# Design review of a nanobody against Allisonella lysozyme M1

The surface covered by this nanobody was a patchwork of loops, strand residues and short stretches of helix, with aromatic side chains lying among polar and charged ones. It belonged to lysozyme M1 from Allisonella, a 1,4-beta-N-acetylmuramidase of the GH25 family. All structures and binding outcomes in this review were computed rather than measured.

Target sequence, possibly one domain of the protein: MIKGIDVSKWQQNFDFKLAKELGYDFCIVRAGRTTAAGQPVMDEDFYENINGAKRAGLDVGIYYYSLATTKEIAVREADWIHKLLNSDLRNTALKSGIWIDVEDSKQAKLSPERLTSVIMAGINRLNSYGHYVGLYSSCSFFRNNVVLKNLPGYIPLWVAQYGKENTLKKLYPRKTISAWQYSDRGKIGNNTVDLNIWY

Starting nanobody (VHH): EVKLVESGGGLVQPGGSLRLSCAASGRTSDLNLIGWYRQTPGKQRDLVAGILVGDTLTYGDSVKGRFTISRDNTKNTVYLQMNSLKPEDTAVYYCAAQTAWFTRGGTEWYWGQGTQVTVSS

Predicted starting complex, target first:
């Protein structure tokens, strides 16, 4: 199992070299989100964070915060991410994956069946460009707001559940559960940071 | 290491068909994707068709319904059946594979040498 972190603009002046020294080997960096209308908003610290992690010798991945409540918005988000992958990131190996963060309260208001179809539209769009992508959410959100049986088993899951175990992994052994975010209160230097295990 | 060797390109009339083959060797059991990309001069490579983890198929929008990707695991070969070919399908076609995340040797893209497909009357 491999230890790692994830970061966004919430970590100011993050010490990626210290993270590497402490035995963290990967960092998943927030690329941004979209507005409710689907317009991209880059994370203020995206380039600082991804370049800092790379310089420290960490494997990198990205995630984006989805606000999609319709298939059209999910596709717009996917098109933005594809543009980023083909431009600023075309020479960056994303060894720690590409992740869609699905946790928004507006998404939770959709039926699980509707939200799952919206999520799949985004995934299918990214796959049609050749990008293999996974989903991040909390254990409770995956169980209550997504129809997991309607997600193909090849889609990797990154699951947030803070504590001693990842119960989603035990409940759904046929799902590809690649990573567990086990804490949002990690301390590295002067920063609080999310802590992960890659299985 | 994954090695990819394409064959089957050529000249064909509009409305015609071609079948491309990609012989894969090396570490071919743990791939996020194996499939076909194409490139026209001055443009970036675009996905044509891919086989994702778990044998899930994906297609670029411009080829859905006309192209079919398949795999023969006994020959470790990936095929692209191209039907109803159009002049805009003219491109160099590359076989490509991405190794799984966090694999030994790291996640990498591997590419074949390319094979030319020309659709012209």

Residues were numbered sequentially along each chain, without an antibody numbering scheme.

In the starting model, the binder's CDR3 lay against the target segment from Lys95 to Trp99 and against nearby Trp198. CDR1 and CDR2 covered target Asn127, Gly130, Tyr132 and Tyr154. The framework also took part: Leu47 rested on target residues 128 to 130, Tyr37 and Gln44 hydrogen-bonded to target Gly130 and Asn86 respectively, and Asp61 formed a salt bridge with target Arg125.

Each variant was built on and compared with the baseline, meaning the best design up to that point.

## CDR3 and the surface around target Lys95

W101R was predicted to be highly unfavorable for binding. Binder Trp101, in CDR3, had packed against target Lys95, Gly97, Trp99, Tyr132, Val133, Pro156 and Trp198, whereas the arginine variant could not be placed with confidence. A flexible, positively charged side chain probably made a poor substitute for a flat indole in these largely nonpolar surroundings.

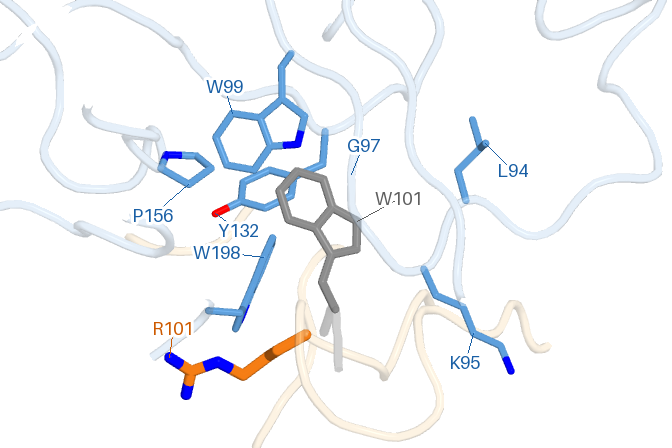
W101R laid onto the baseline pose, with the old side chain in gray, the new one in orange and target residues, including Trp99, Tyr132 and Trp198, in blue. Dashes in these pictures mark polar contacts in a single prediction; the text follows the consensus of the predictions, so the two can differ.

Given W101E, the binder was expected to bind the target far worse. The opposite charge also left the model without a reliable pose. Glutamate is costly to remove from water and offers little nonpolar surface, which plausibly explained why it could not replace the tryptophan.

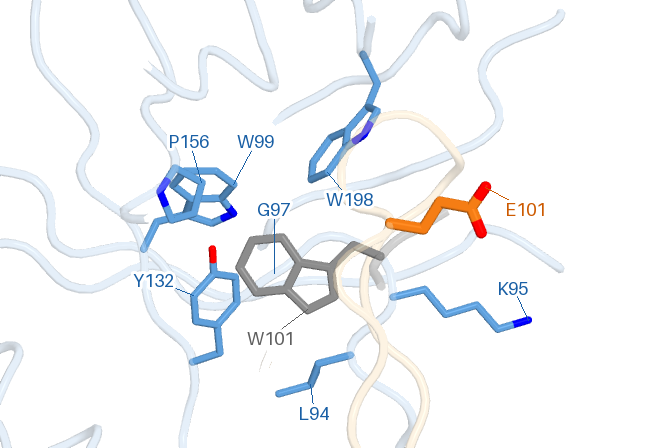
W101E among target Lys95, Trp99, Tyr132 and Trp198.

It seemed that T107A, placed in the baseline, was highly favorable to predicted binding. Binder Thr107 in CDR3 had rested against target Lys95, which alanine only grazed. Binder Trp101 also lost its contact with that lysine, and binder Phe102 its contact with target Asp59. These losses did not explain the gain, although a smaller, unbranched side chain may have let the loop settle more easily. T107A entered the baseline.

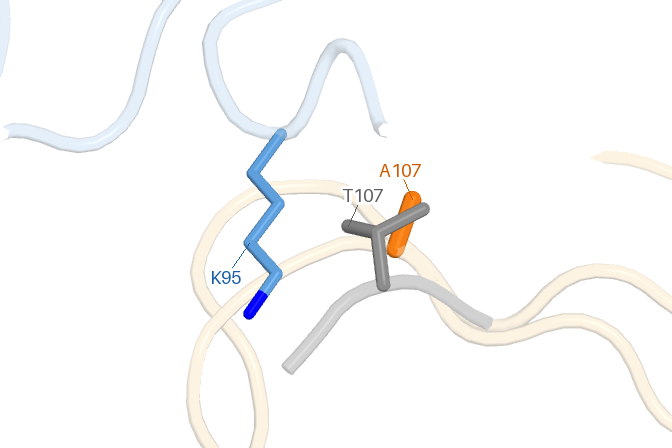
T107A beside target Lys95.

G106W was worth a look, because it severely impaired modelled binding. Binder Gly106 in CDR3 had only brushed target Lys95, and with tryptophan there the complex had no dependable pose. The loop may have lacked room for a large ring, or needed the backbone freedom peculiar to glycine.

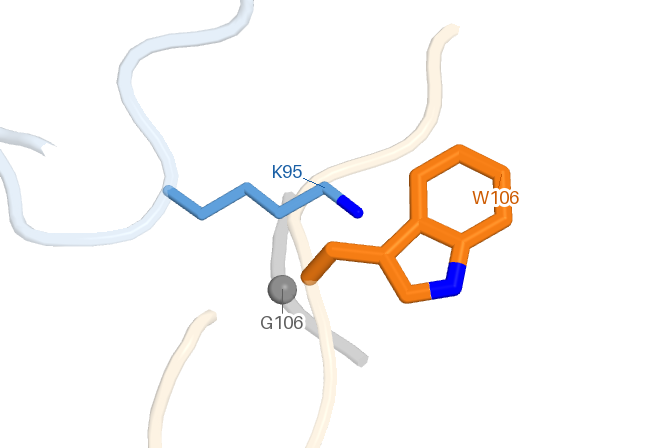
G106W laid onto the baseline pose near target Lys95.

## CDR1, CDR2 and the loops bearing target Tyr132 and Tyr154

After V53F, the complex was predicted to form much less readily. Binder Val53 in CDR2 had sat against target Tyr132 and Tyr154, while the phenylalanine variant yielded no trustworthy arrangement. Aromatic rings can pack well together, but this space apparently suited something as compact as valine.

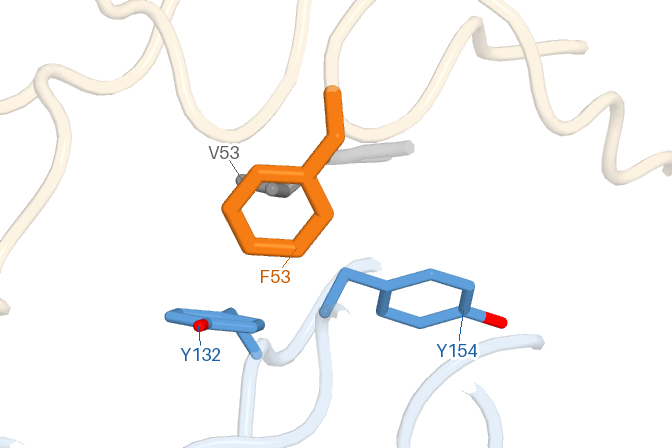
V53F with target Tyr132 and Tyr154.

The computed verdict on T56Y was an improvement. Binder Thr56 in CDR2 had touched target Tyr154; tyrosine kept that contact and extended to target Pro152, while binder Leu52 gained contact with the same Tyr154. The broader ring probably covered this loop better, as both proline and tyrosine make good partners for an aromatic face. T56Y was carried forward with T107A.

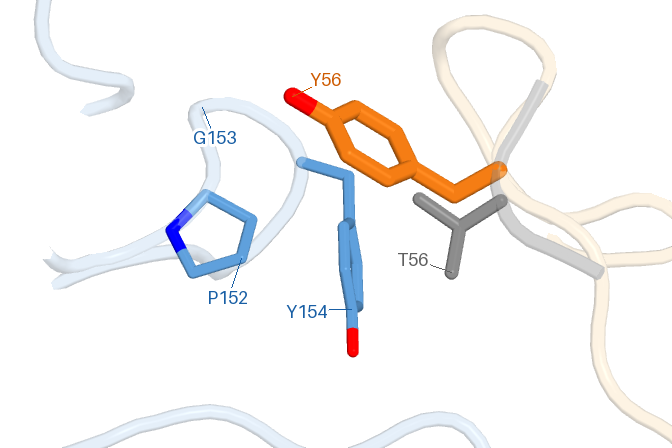
T56Y next to target Pro152, Gly153 and Tyr154.

L33S was strongly unfavorable for predicted binding. Binder Leu33 in CDR1 had lain over target Gly130, but serine held no lasting contact with the target. Binder Val53, Tyr56 and Phe102 also parted from target Tyr132, Pro152 and Phe26 respectively, although Phe102 picked up target Thr176. Glycine leaves the backbone open to close packing, and removing its nonpolar cover may have shifted the whole binder.

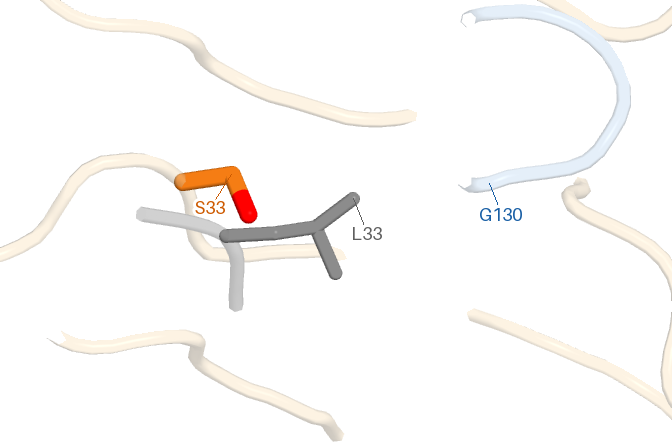
L33S opposite target Gly130.

With V53L, the binder was expected to bind the target worse. Leucine retained the contact with target Tyr154 but gave up the one with target Tyr132. Since both side chains are hydrophobic, shape was the likely cause: leucine is longer than valine and branches farther from the backbone.

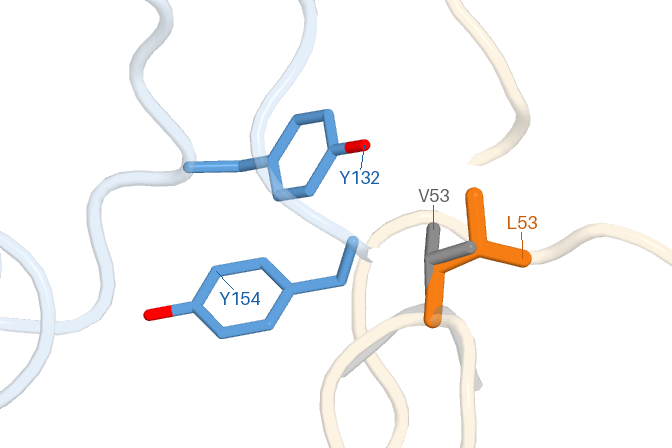
V53L with target Tyr132 and Tyr154.

N32W, once placed in the baseline, appeared highly unfavorable to modelled binding. Binder Asn32 in CDR1 had packed against target Tyr132, and no convincing pose emerged for the tryptophan variant. Crowding beside that tyrosine was a reasonable inference, though there were no reliable new contacts to confirm it.

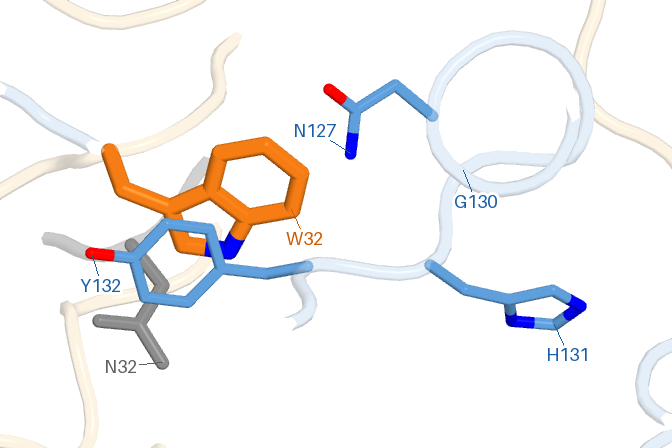
N32W near target Asn127, Gly130, His131 and Tyr132.

## CDR3 along target Ala93 to Trp99

G106Y merited a look, because it greatly weakened predicted binding. Tyrosine packed against target Lys95, which glycine had scarcely reached, but binder Phe102 came away from target Phe26, Ser96 and Trp198. Taken with G106W, this suggested that a bulky residue here disturbed the seating of CDR3, at a cost the new contact could not repay.

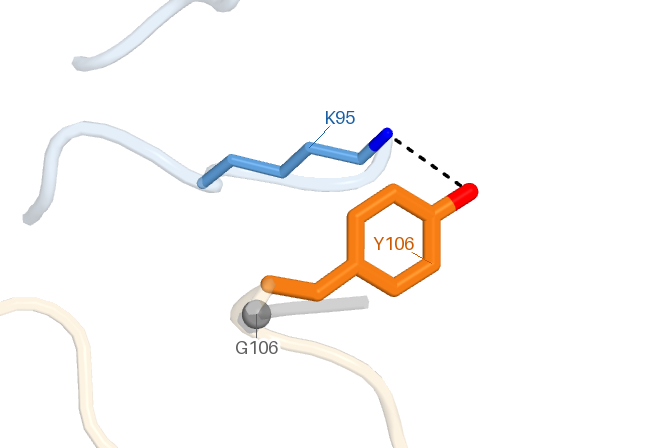
G106Y beside target Lys95.

When the binder underwent W101Y, its complex was predicted to form less readily. Tyrosine still met target Gly97, Trp99, Tyr132 and Trp198. It also hydrogen-bonded to the backbone of Tyr132 and, through its own backbone, to Trp198, but it no longer reached target Lys95, Val133 or Pro156.

The rest of the loop adjusted: binder Phe102 exchanged target Phe26 and Ser96 for Ser178, while binder Ala107 gained a backbone hydrogen bond with target Lys95 and binder Glu108 packed against that lysine. The new interactions apparently did not make up for the smaller ring, and Trp101 stayed.

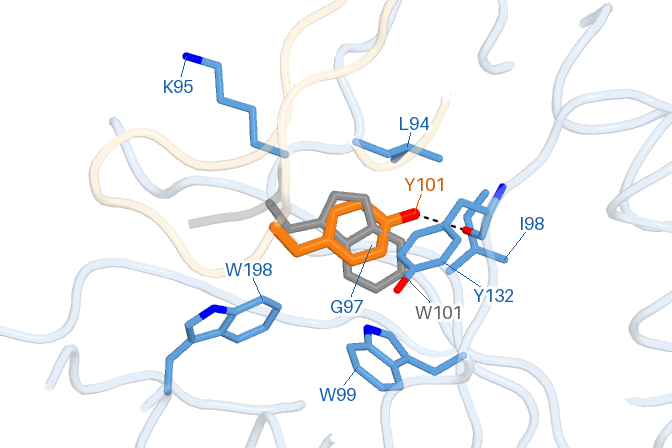
W101Y among target Gly97, Trp99, Tyr132 and Trp198.

In summary, E108N was a predicted improvement. Binder Glu108 in CDR3 had formed a salt bridge with target Lys95. Asparagine lay against target Ala93 instead, and binder Ala107 lost its contact with the lysine. Surface salt bridges often contribute little once the cost of shedding water is paid, so a shorter, neutral side chain may have suited this loop better. E108N joined T56Y+T107A in the baseline.

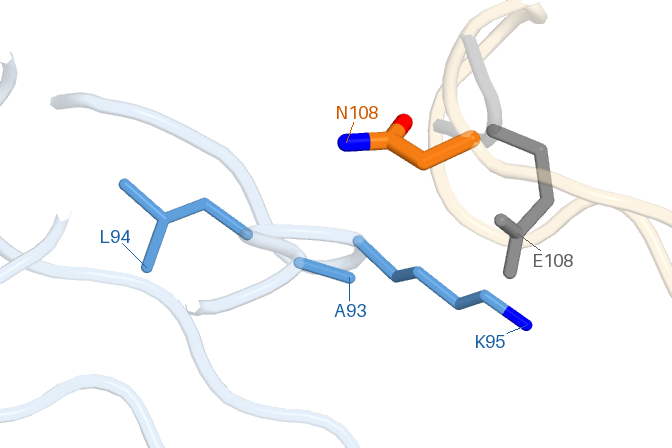
E108N alongside target Ala93, Leu94 and Lys95.

W101T was computed to be very unfavorable for binding. In the updated baseline, binder Trp101 touched the same target residues as at the start, and replacing it with threonine left the pose uncertain. Threonine was presumably too small to span the site, which suggested that charge had not been the only problem with arginine and glutamate.

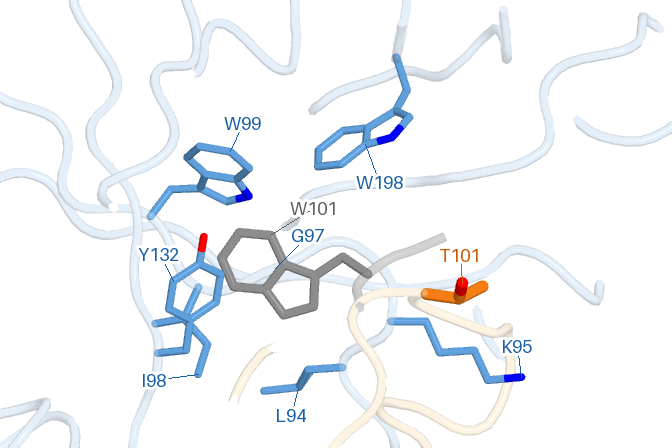
W101T laid onto the baseline pose, with target Lys95, Trp99, Tyr132 and Trp198.

## CDR2 and CDR3 around target Asn127 and Tyr132

Given T58N, the binder was predicted to bind the target much worse. Binder Thr58 in CDR2 had packed against target Asn127 and hydrogen-bonded to the backbone of that residue and of its helical neighbor Ser128. The asparagine variant could not be positioned reliably. Its amide can also form hydrogen bonds, but probably could not reproduce the short reach and geometry of the threonine hydroxyl.

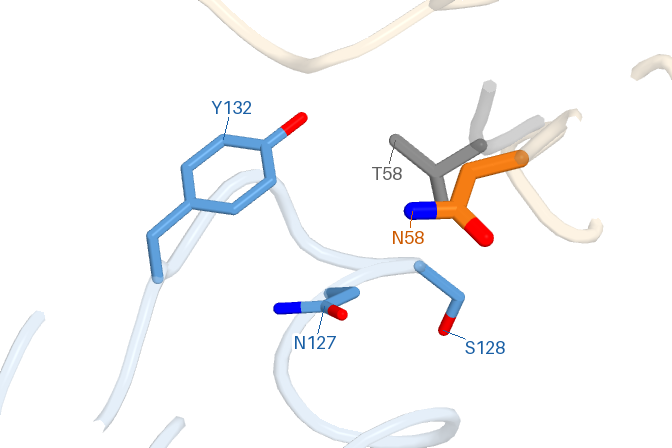
T58N near target Asn127, Ser128 and Tyr132.

It seemed that W101Y, placed in a baseline that now included E108N, was highly unfavorable to predicted binding. This time no credible pose replaced the broad packing of tryptophan. The earlier tyrosine variant had drawn binder Glu108 against target Lys95, so losing that support may have deepened the penalty, although this remained conjecture.

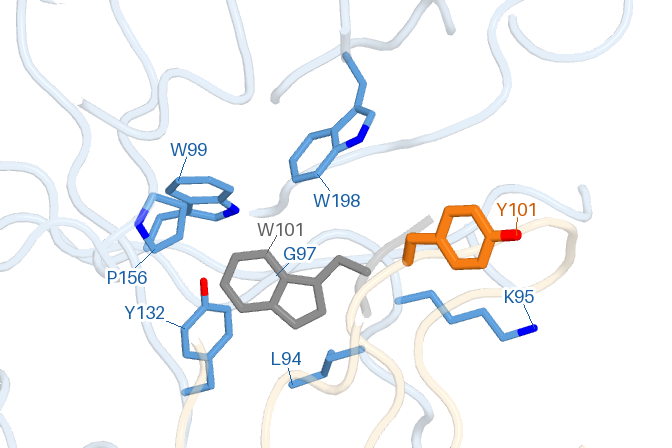
W101Y laid onto the baseline pose, with target Lys95, Trp99, Pro156 and Trp198.

V53Y deserved a look, because it sharply reduced modelled binding. Tyrosine kept valine's partners, target Tyr132 and Tyr154, added packing and a hydrogen bond with target Asn127, and bonded to the backbone of target Val133. Binder Tyr56 reached Asn127 as well.

Farther away, binder Gln44 lost its hydrogen bond to the backbone of target Asn86, and binder Trp101 and Phe102 lost contact with target Lys95 and Ile2 respectively. Accommodating the large ring may have tilted the binder, enriching one patch at the expense of others.

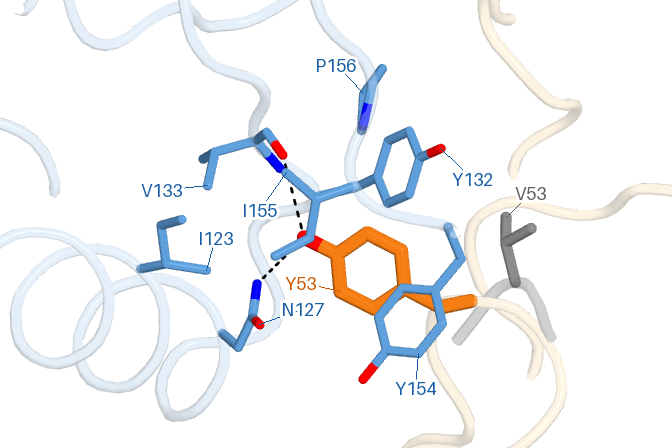
V53Y among target Asn127, Tyr132, Val133 and Tyr154.

With V53L made in this newer baseline, the complex was again expected to form less readily. Leucine only skimmed target Tyr132 and Tyr154, where valine had packed against both. Binder Tyr37 regained a hydrogen bond to the backbone of target Gly130, but that apparently did not offset the poorer fit.

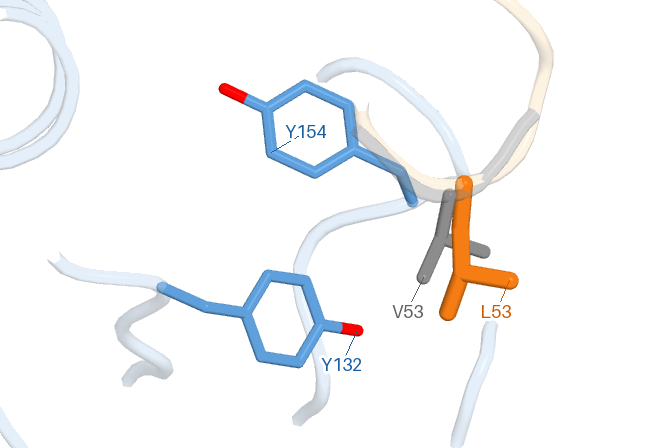
V53L beside target Tyr132 and Tyr154.

The computed verdict on W101P was a large setback. Proline made only glancing contact with target Lys95 and Trp198, leaving the rest of tryptophan's partners untouched. Binder Phe102 lost target Ile2 and Phe26, along with its backbone hydrogen bond to target Lys95. Gains in the framework, from Tyr37 to target Gly130 and from Gln44 to target Asn86, did not compensate. Proline probably both vacated the site and constrained the neighboring backbone.

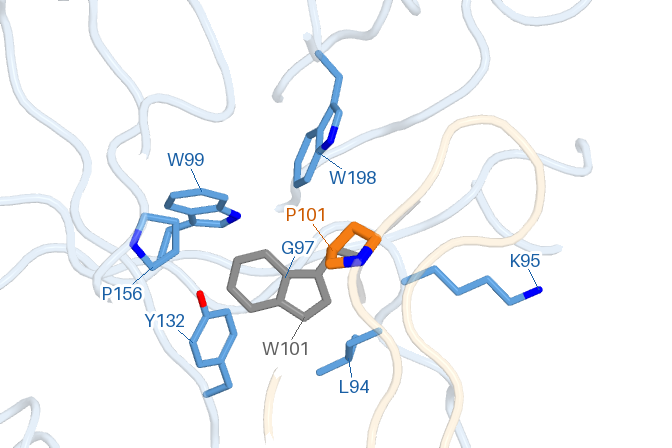
W101P among target Lys95, Trp99, Tyr132 and Trp198.

## The interface as a whole

The best design overall was T56Y+T107A+E108N. Its predicted binding was far better than that of the starting nanobody, and its interface was modelled with confidence.

Final sequence: EVKLVESGGGLVQPGGSLRLSCAASGRTSDLNLIGWYRQTPGKQRDLVAGILVGDYLTYGDSVKGRFTISRDNTKNTVYLQMNSLKPEDTAVYYCAAQTAWFTRGGANWYWGQGTQVTVSS

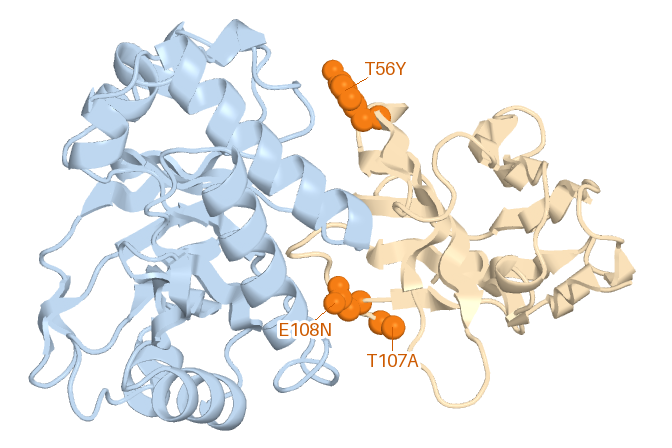
The whole final complex, with the target in pale blue, the binder in pale orange and the side chains of T56Y+T107A+E108N as orange spheres.

The predictions favored a binder anchored by tryptophan at position 101, spread across the site lined by target Trp99, Tyr132, Val133, Pro156 and Trp198. Every replacement tried there fell short, including tyrosine. Beside it, binder Phe102 covered target Ile2, Phe26, Ser96 and Trp198. It was never replaced, so its importance could only be inferred from its contacts, as was true of binder Gln44, Leu47, Leu52 and Asp61.

In CDR1 and CDR2, the models preferred a modest asparagine at 32, a hydrophobic leucine at 33 over target Gly130, a compact valine at 53 against the two target tyrosines, and a threonine at 58 bonded to the target's helical backbone. Position 56 was the only one tested that benefited from a larger ring. Its tyrosine rested on target Tyr154, although the contact with target Pro152 did not persist in the final model. Near target Lys95, the predictions favored small or neutral CDR3 residues: glycine at 106, alanine at 107 and asparagine at 108.

They argued against bulky aromatics at binder positions 32, 53 and 106, against even leucine at 53, and against serine at 33 or asparagine at 58. They also gave reason to distrust new local contacts whenever those came with a loss of packing around binder Trp101 and Phe102.